Client: A cysteine sits midway along the strand where my minibinder meets its target, a DUF4352 domain-containing protein from Mediterraneibacter.

The target sequence is: MEIYENSGIDTSKVNYDTKIIEVSVCLKNTTEEEKEVPITYLSLETTGVGTAISQELLMGNSEHYGSMVEKLEPGEEKVVTYPYEICSIWFHKKDWKNIEMRSFWMTFASYPDKIVLYL

My starting binder is: SPAVLDLDGGSVEIAMAMMKIPGGGVSALIYAVIEESDKFKSDEEVIEYAKEVLRRDAPELSERNFRAALRRVRRFLRFYRHLKSR

In silico complex, binder last:
Amino acid sequence: MEIYENSGIDTSKVNYDTKIIEVSVCLKNTTEEEKEVPITYLSLETTGVGTAISQELLMGNSEHYGSMVEKLEPGEEKVVTYPYEICSIWFHKKDWKNIEMRSFWMTFASYPDKIVLYL
Amino acid sequence: SPAVLDLDGGSVEIAMAMMKIPGGGVSALIYAVIEESDKFKSDEEVIEYAKEVLRRDAPELSERNFRAALRRVRRFLRFYRHLKSR
């Protein structure tokens, strides 16, 4: 897959299957100040599994994906895409067989409560 | 309502999200439907088309997965419309 190749990742040596989940989000700075959104605020979750953005895929495909930190000017709206990698070893075999249809959601670092956005 | 991130004493809204699985079978069908959506007059017509495509090209989907795929079409169609309106 081109995304893996651009990151220098050799999938032929992986003992387990992996899949990329690309998540696109619409970010809007509703304040009068510049804001920064670090990628550590954006987690992908499913039942029993949570994962962070793949920094290797991100850096290897920087024209395609968002930045490690997204800067938003006052009132600015951006759409950014981030790569997540999921691994077959994290799931039972029957669940991995159906992985494309599994329910996923984004979990955000937020105040005061954890915020979830279903995919 | 959009999710609101409190970043360094201010707020960034996350209004919408969508997911894509590159090289995925069902994911490819969902995106094909969305990319063709401009041909239809309403979201309901796009959903009816999605049903046809899924039944034709992914007939093995369980009823649960069929409904989940349709929910994704509806959500991602909203995202797609937002992208086009910018």
């Amino acid at each position: 897959m081109e995304i893996y190749e651009n990151s220098g990742i050799d999938t032929s040596k992986v003992n387990y299957d992996t899949k990329i989940i690309e998540v696109s989000v619409c970010l809007k700075n509703t304040t009068e100040e510049e804001k920064e959104v670090p990628i550590t605020y954006l987690s992908l979750e499913t039942t029993g599994v949570g994962t962070a953005i793949s920094q290797e895929l991100l850096m290897g495909n920087s024209e395609h994906y968002g930045s490690m930190v997204e800067k938003l000017e006052p009132g600015e709206e951006k759409v950014v895409t981030y790569p997540y990698e999921i691994c077959s070893i994290w799931f039972h075999k029957k669940d991995w067989k159906n992985i494309e249809m599994r329910s996923f959601w984004m979990t955000f670092a937020s105040y005061p409560d954890k915020i979830v956005l279903y995919l | 309502s959009p999710a609101v991130l409190d970043l360094d004493g201010g707020s960034v809204e996350i209004a919408m999200a969508m997911m894509k699985i590159p090289g995925g079978g069902v994911s490819a069908l969902i995106y094909a439907v969305i990319e063709e959506s401009d041909k239809f007059k309403s979201d309901e017509e796009v959903i009816e088309y999605a049903k046809e495509v899924l039944r034709r090209d992914a007939p093995e989907l369980s009823e649960r997965n069929f409904r989940a795929a349709l929910r994704r079409v509806r959500r991602f169609l909203r995202f797609y419309r937002h992208l086009k309106s910018r």

Consultant: That is Cys26. The binder pairs its backbone along that strand and rests its third helix alongside. Every structure and outcome here comes from computation, not experiment. Substitutions are in the binder; residues with three-letter names are the target's unless marked otherwise. The baseline is the best design so far.

Client: What about G10A with E13A? The glycine grazes Thr31 and Lys35; the glutamate pairs with Lys28 and lies against Thr30.

Consultant: This variant is inferior by the score. Position 10 changes little, while alanine at 13 keeps the backbone pairing but loses its Thr30 contact, a possible cause.

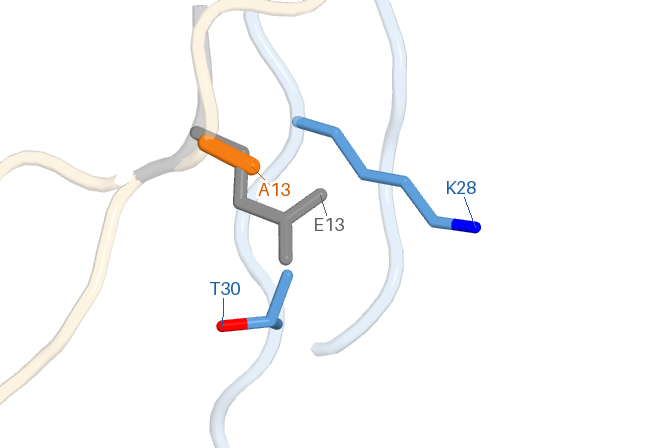
E13A beside target Lys28 and Thr30, with the old side chain gray, the new one orange and target residues blue. Only one of the repeated predictions is pictured each time, with dashes for its possible hydrogen bonds; the discussion ignores those that don't recur across predictions.

Client: And I14D with E36N? The isoleucine nestles among Val25, Leu27 and Phe108; the glutamate has no lasting contact.

Consultant: They are predicted to diminish binding sharply, and no reliable pose emerges. Burying a charge among hydrophobic side chains is the likely problem, though E36N is not tested separately.

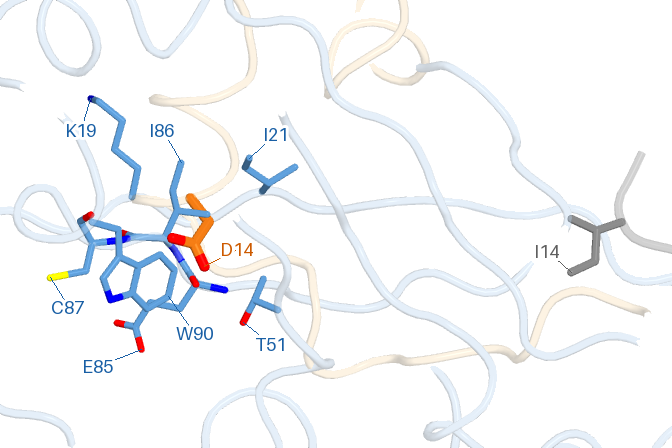
I14D, with the variant overlaid on the earlier pose, near target Lys19, Ile21 and Trp90.

Client: G9V with F79N? The glycine brushes Lys35; the phenylalanine covers Ser24, Val25 and Val79.

Consultant: Strongly deleterious, by prediction. The valine reaches Ile115, but the asparagine holds nothing, probably being too small and polar for that patch.

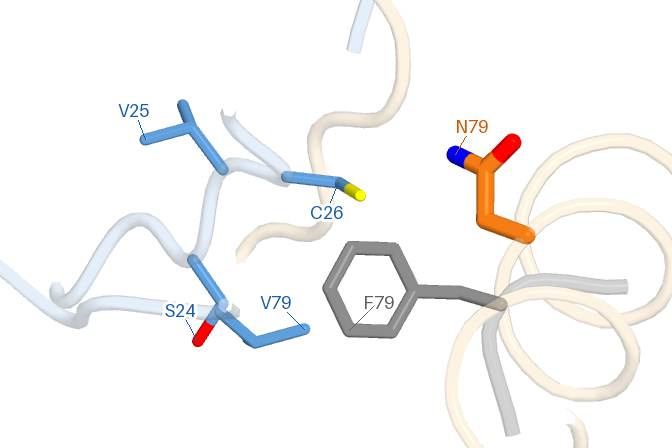
F79N beside target Ser24, Val25, Cys26 and Val79.

Client: M18L with I21A? The methionine's backbone pairs with Ser24; the isoleucine touches the target's Ile21 and Glu100.

Consultant: The baseline is superior by the score. Leucine preserves the pairing, but alanine only skims Ile20, and binder Gly25 loses its bond to Glu100. I suspect the missing bulk at 21.

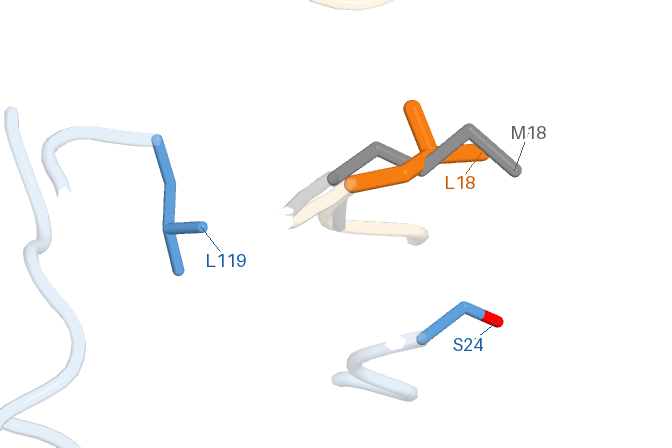
M18L near target Ser24 and Leu119.

Client: P2E, M16A and N65Q? The proline has no regular partner, the methionine pairs with Cys26, and the asparagine bonds to Asn98 and touches Met101.

Consultant: The trio is predicted to boost binding and becomes the baseline. Glutamate meets Leu117, alanine keeps the backbone pairing, and glutamine stays on Met101. The added contact may help, but no single substitution can be credited.

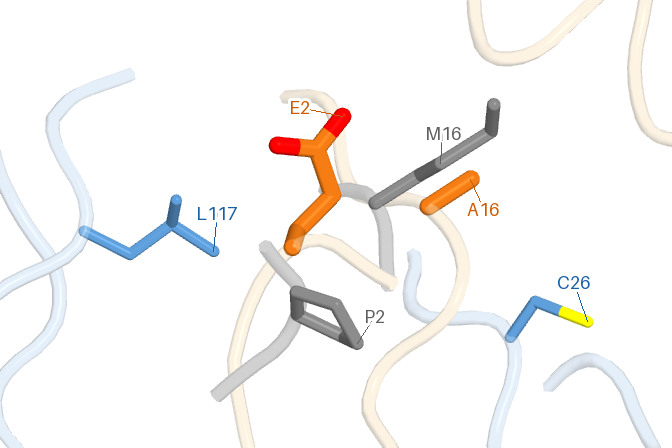
M16A and P2E with target Cys26 and Leu117.

Client: A15P with P22L? The alanine pairs with Cys26; the proline lies against Lys19 and bonds to it.

Consultant: This variant is superior by the score, so both carry forward. The new proline gives up a backbone hydrogen bond but sits against Cys26 and Lys28. Leucine pairs with Ile20 and touches Glu22. Unlike proline, it has a backbone NH to donate, which plausibly extends the strand pairing.

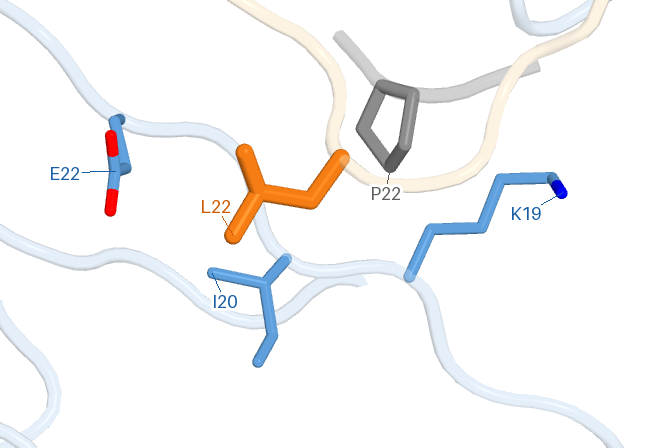
P22L among target Lys19, Ile20 and Glu22.

Client: A3G, A17R and L83F? Both alanines touch Leu117, the second also Val25; the leucine is just within reach of Cys26 and Val79.

Consultant: Predicted binding falls steeply. Glycine nearly loses Leu117, though arginine adds Leu119 and a bond to Tyr118's backbone, and phenylalanine meets Val79. Perhaps glycine loosens its strand, or the charge is unwelcome on this hydrophobic surface.

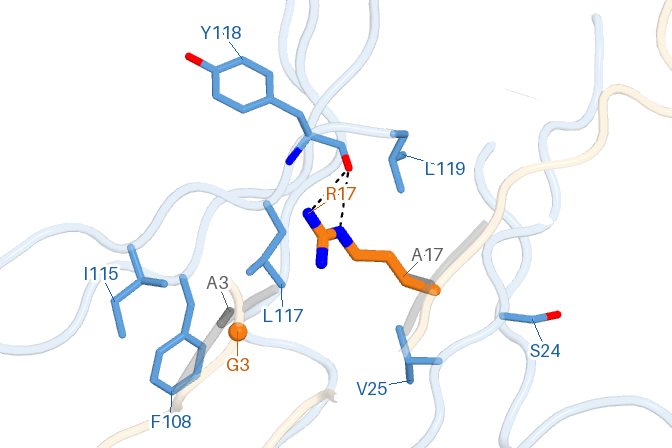
A17R and A3G near target Val25, Leu117, Tyr118 and Leu119.

Client: V12Y, A16L and H82V? The valine sits among Leu27, Lys35, Val37 and Leu72. The alanine pairs with Cys26, which the histidine touches while bonding to Glu77.

Consultant: The result is far inferior by the score. Leucine keeps the pairing, but position 82 disengages, and tyrosine ends up grazing Ile115 and Val116. Its ring may not fit the valine's pocket.

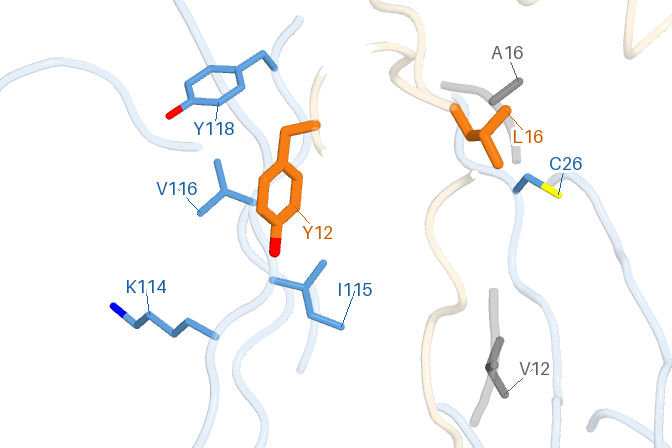
V12Y and A16L, with the old binder overlaid on the new pose, near target Cys26, Ile115 and Val116.

Client: R71Q with F79M? The arginine bonds to Ser103; the phenylalanine now rests on Ser24 and Cys26.

Consultant: They are predicted to be neutral, so the baseline stays. Glutamine drops the bond, while methionine spans Ser24, Val25, Cys26 and Val79. Another large hydrophobic side chain apparently serves at 79.

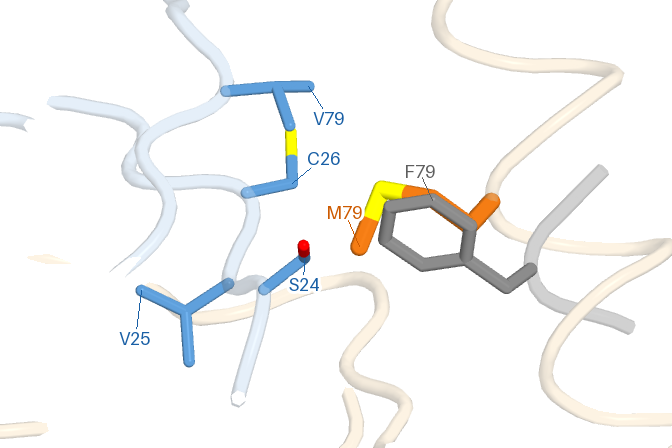
F79M against target Ser24, Val25, Cys26 and Val79.

Client: A17Q with M18L? The alanine contacts Val25 and Leu117; the methionine pairs with Ser24 and leans on it.

Consultant: The score is about level, and neither is kept. Glutamine retains both contacts and bonds to Tyr118's backbone; leucine keeps only the pairing. With M18L tolerated here, I21A looks the likelier cause of that earlier decline.

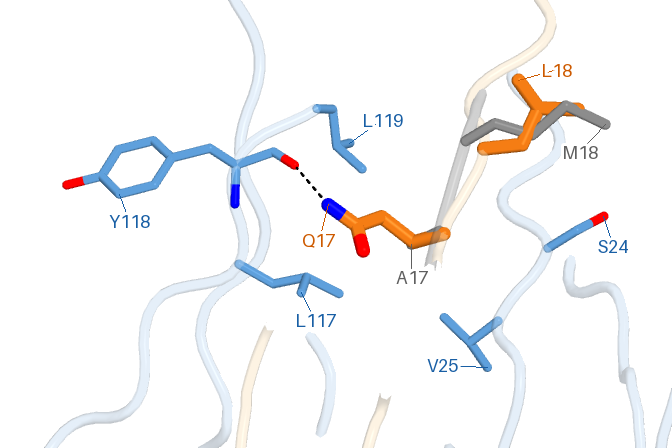
A17Q and M18L near target Ser24, Val25, Leu117 and Tyr118.

Client: M19A with F79T? The methionine reaches the target's Ile21, Phe104 and Leu119; the phenylalanine covers Ser24 and Cys26.

Consultant: This pair is predicted to be highly deleterious. Alanine retains only Leu119, and threonine finds no stable partner. Both probably leave hydrophobic surface uncovered.

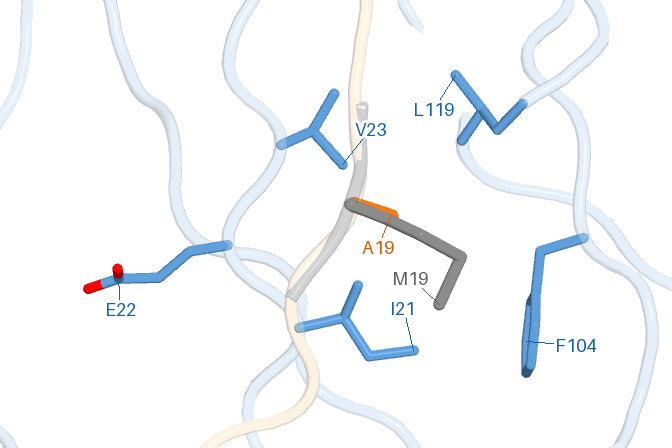
M19A near target Ile21, Phe104 and Leu119.

Client: A3Y, A68L and L83K? The alanines touch Leu117 and Met101 respectively; the leucine skims Cys26 and Val79.

Consultant: Predicted binding hardly moves, leaving the baseline in place. Tyrosine adds Ile115, leucine adds Arg102 and Ser103, and lysine meets Val79. However, binder positions 14 and 17 lose Leu117, which may offset the gains.

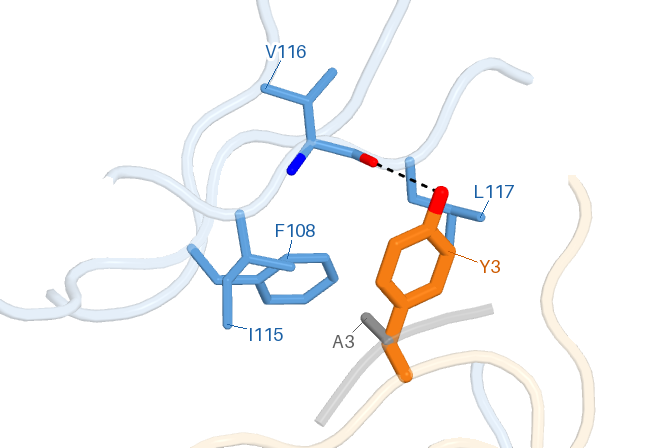
A3Y beside target Phe108, Ile115 and Leu117.

Client: G9E, S27R and I30V? The glycine's backbone bonds to Lys35, the serine bonds to Glu100, and the isoleucine brushes Met101.

Consultant: Together they are predicted to diminish binding. The new glutamate lands near Glu33, while arginine and valine make no lasting contact. Charge repulsion and the lost Glu100 bonds are both plausible reasons.

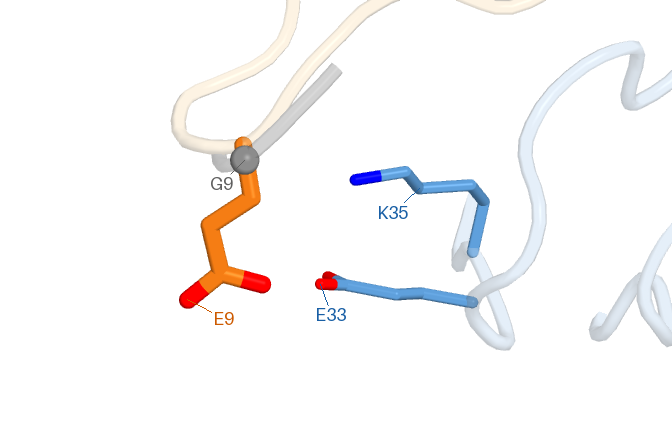
G9E near target Glu33 and Lys35.

Client: P15A with L22E? The proline lies on Cys26 and Lys28; the leucine pairs with Ile20 and touches it and Glu22.

Consultant: That comes out inferior by the score. Alanine regains the Cys26 bond but leaves Lys28. Glutamate still pairs with Ile20 but shifts toward Lys19, and binder Ile14 loses Leu27 and Leu117. Packing seems to count for more here than added hydrogen bonds.

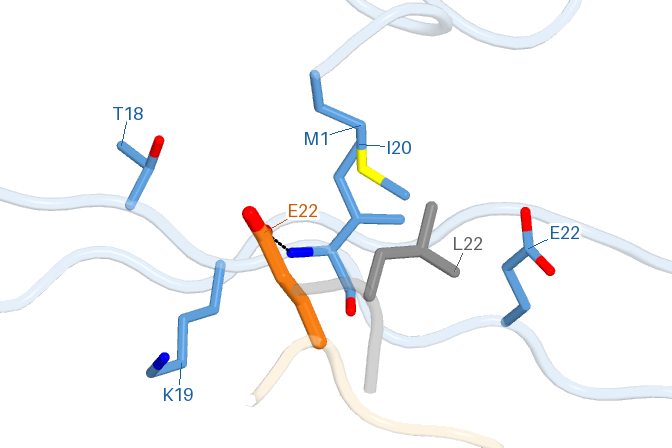
L22E near target Lys19, Ile20 and Glu22.

Client: L5M, M18V and R72V? The leucine touches Phe108, the methionine pairs with Ser24, and the arginine bonds to the backbones of Glu100 and Arg102.

Consultant: A neutral prediction, so the baseline holds. Methionine keeps Phe108 and adds Val37, position 18 still pairs, and position 72 lets go. The arginine's bonds look dispensable, unless the added packing compensates.

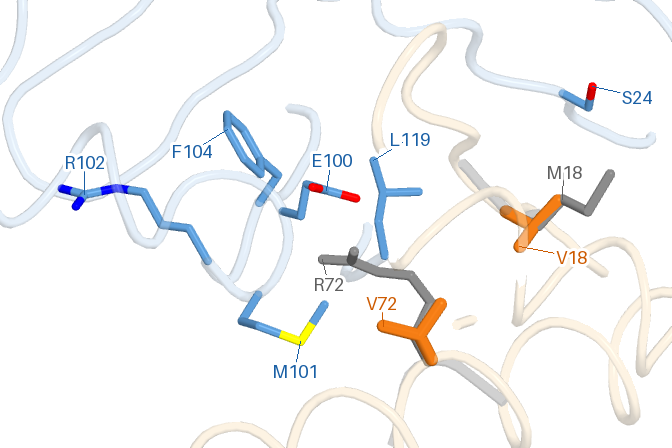
M18V and R72V with target Ser24, Glu100 and Arg102.

Client: V4E, F79H and H82L? The valine grazes Ile115, the phenylalanine covers Ser24 and Cys26, and the histidine touches Cys26 and bonds to Glu77.

Consultant: The set is predicted to be deleterious. Position 4 remains marginal, and both helix positions disengage, although binder Leu83 now meets Val25 and Cys26. Histidine is probably too polar for 79, and leucine cannot reproduce the Glu77 bond.

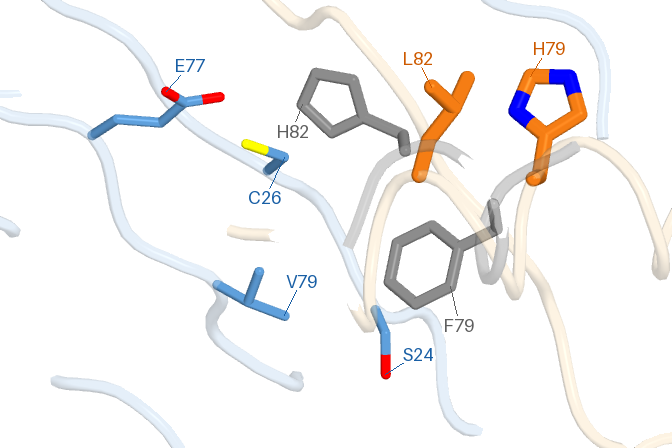
F79H and H82L near target Ser24, Cys26, Glu77 and Val79.

Client: E2D, K20Y and I30V? The glutamate now only skims Leu117, the lysine's backbone pairs with Glu22, and the isoleucine brushes Met101.

Consultant: This variant is much inferior by the score, with no dependable pose. Losing a positive charge beside Glu22 might matter, but the contacts do not explain so large a fall.

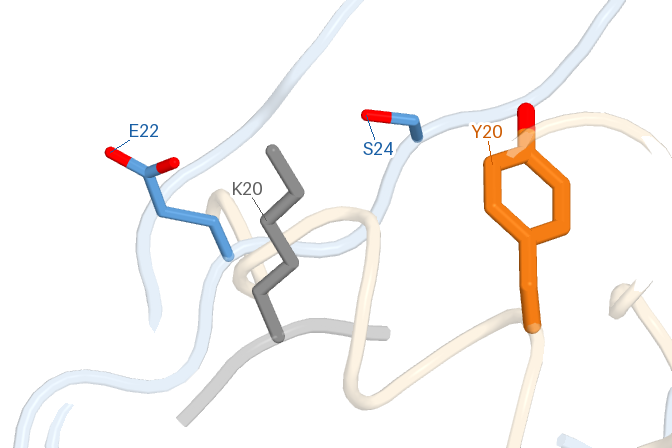
K20Y, with the variant overlaid on the earlier pose, near target Glu22 and Ser24.

Client: Which design is best overall?

Consultant: The one carrying P2E, A15P, M16A, P22L and N65Q. It is superior to the start by the score, and its interface is confidently predicted.

Its sequence is: SEAVLDLDGGSVEIPAAMMKILGGGVSALIYAVIEESDKFKSDEEVIEYAKEVLRRDAPELSERQFRAALRRVRRFLRFYRHLKSR

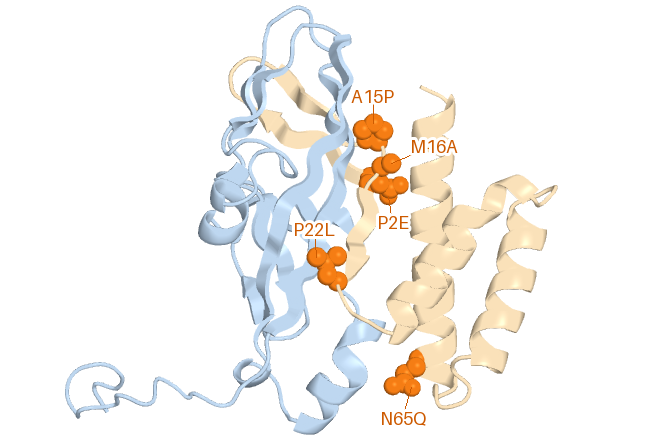
The final complex, with the target pale blue, the binder pale orange and side chains differing from the start as orange spheres.

Client: What does this target want from a binder?

Consultant: The predictions favor backbone pairing along the target strand from Ile20 to Lys28, backed by hydrophobic side chains. On the binder, that means a compact valine at 12, isoleucine at 14 and 21, methionine at 19, and phenylalanine or methionine at 79. Proline at 15 with leucine at 22 does well. Keeping serine at 27 for Glu100 and histidine at 82 for Glu77 also looks prudent, while 18, 71 and 72 appear tolerant.

They disfavor charge at 14, a bulky ring at 12, shrinking 19 or 21, small or polar residues at 79, and an acid at 9 beside Glu33. Since substitutions come in groups, each single-position preference remains an inference.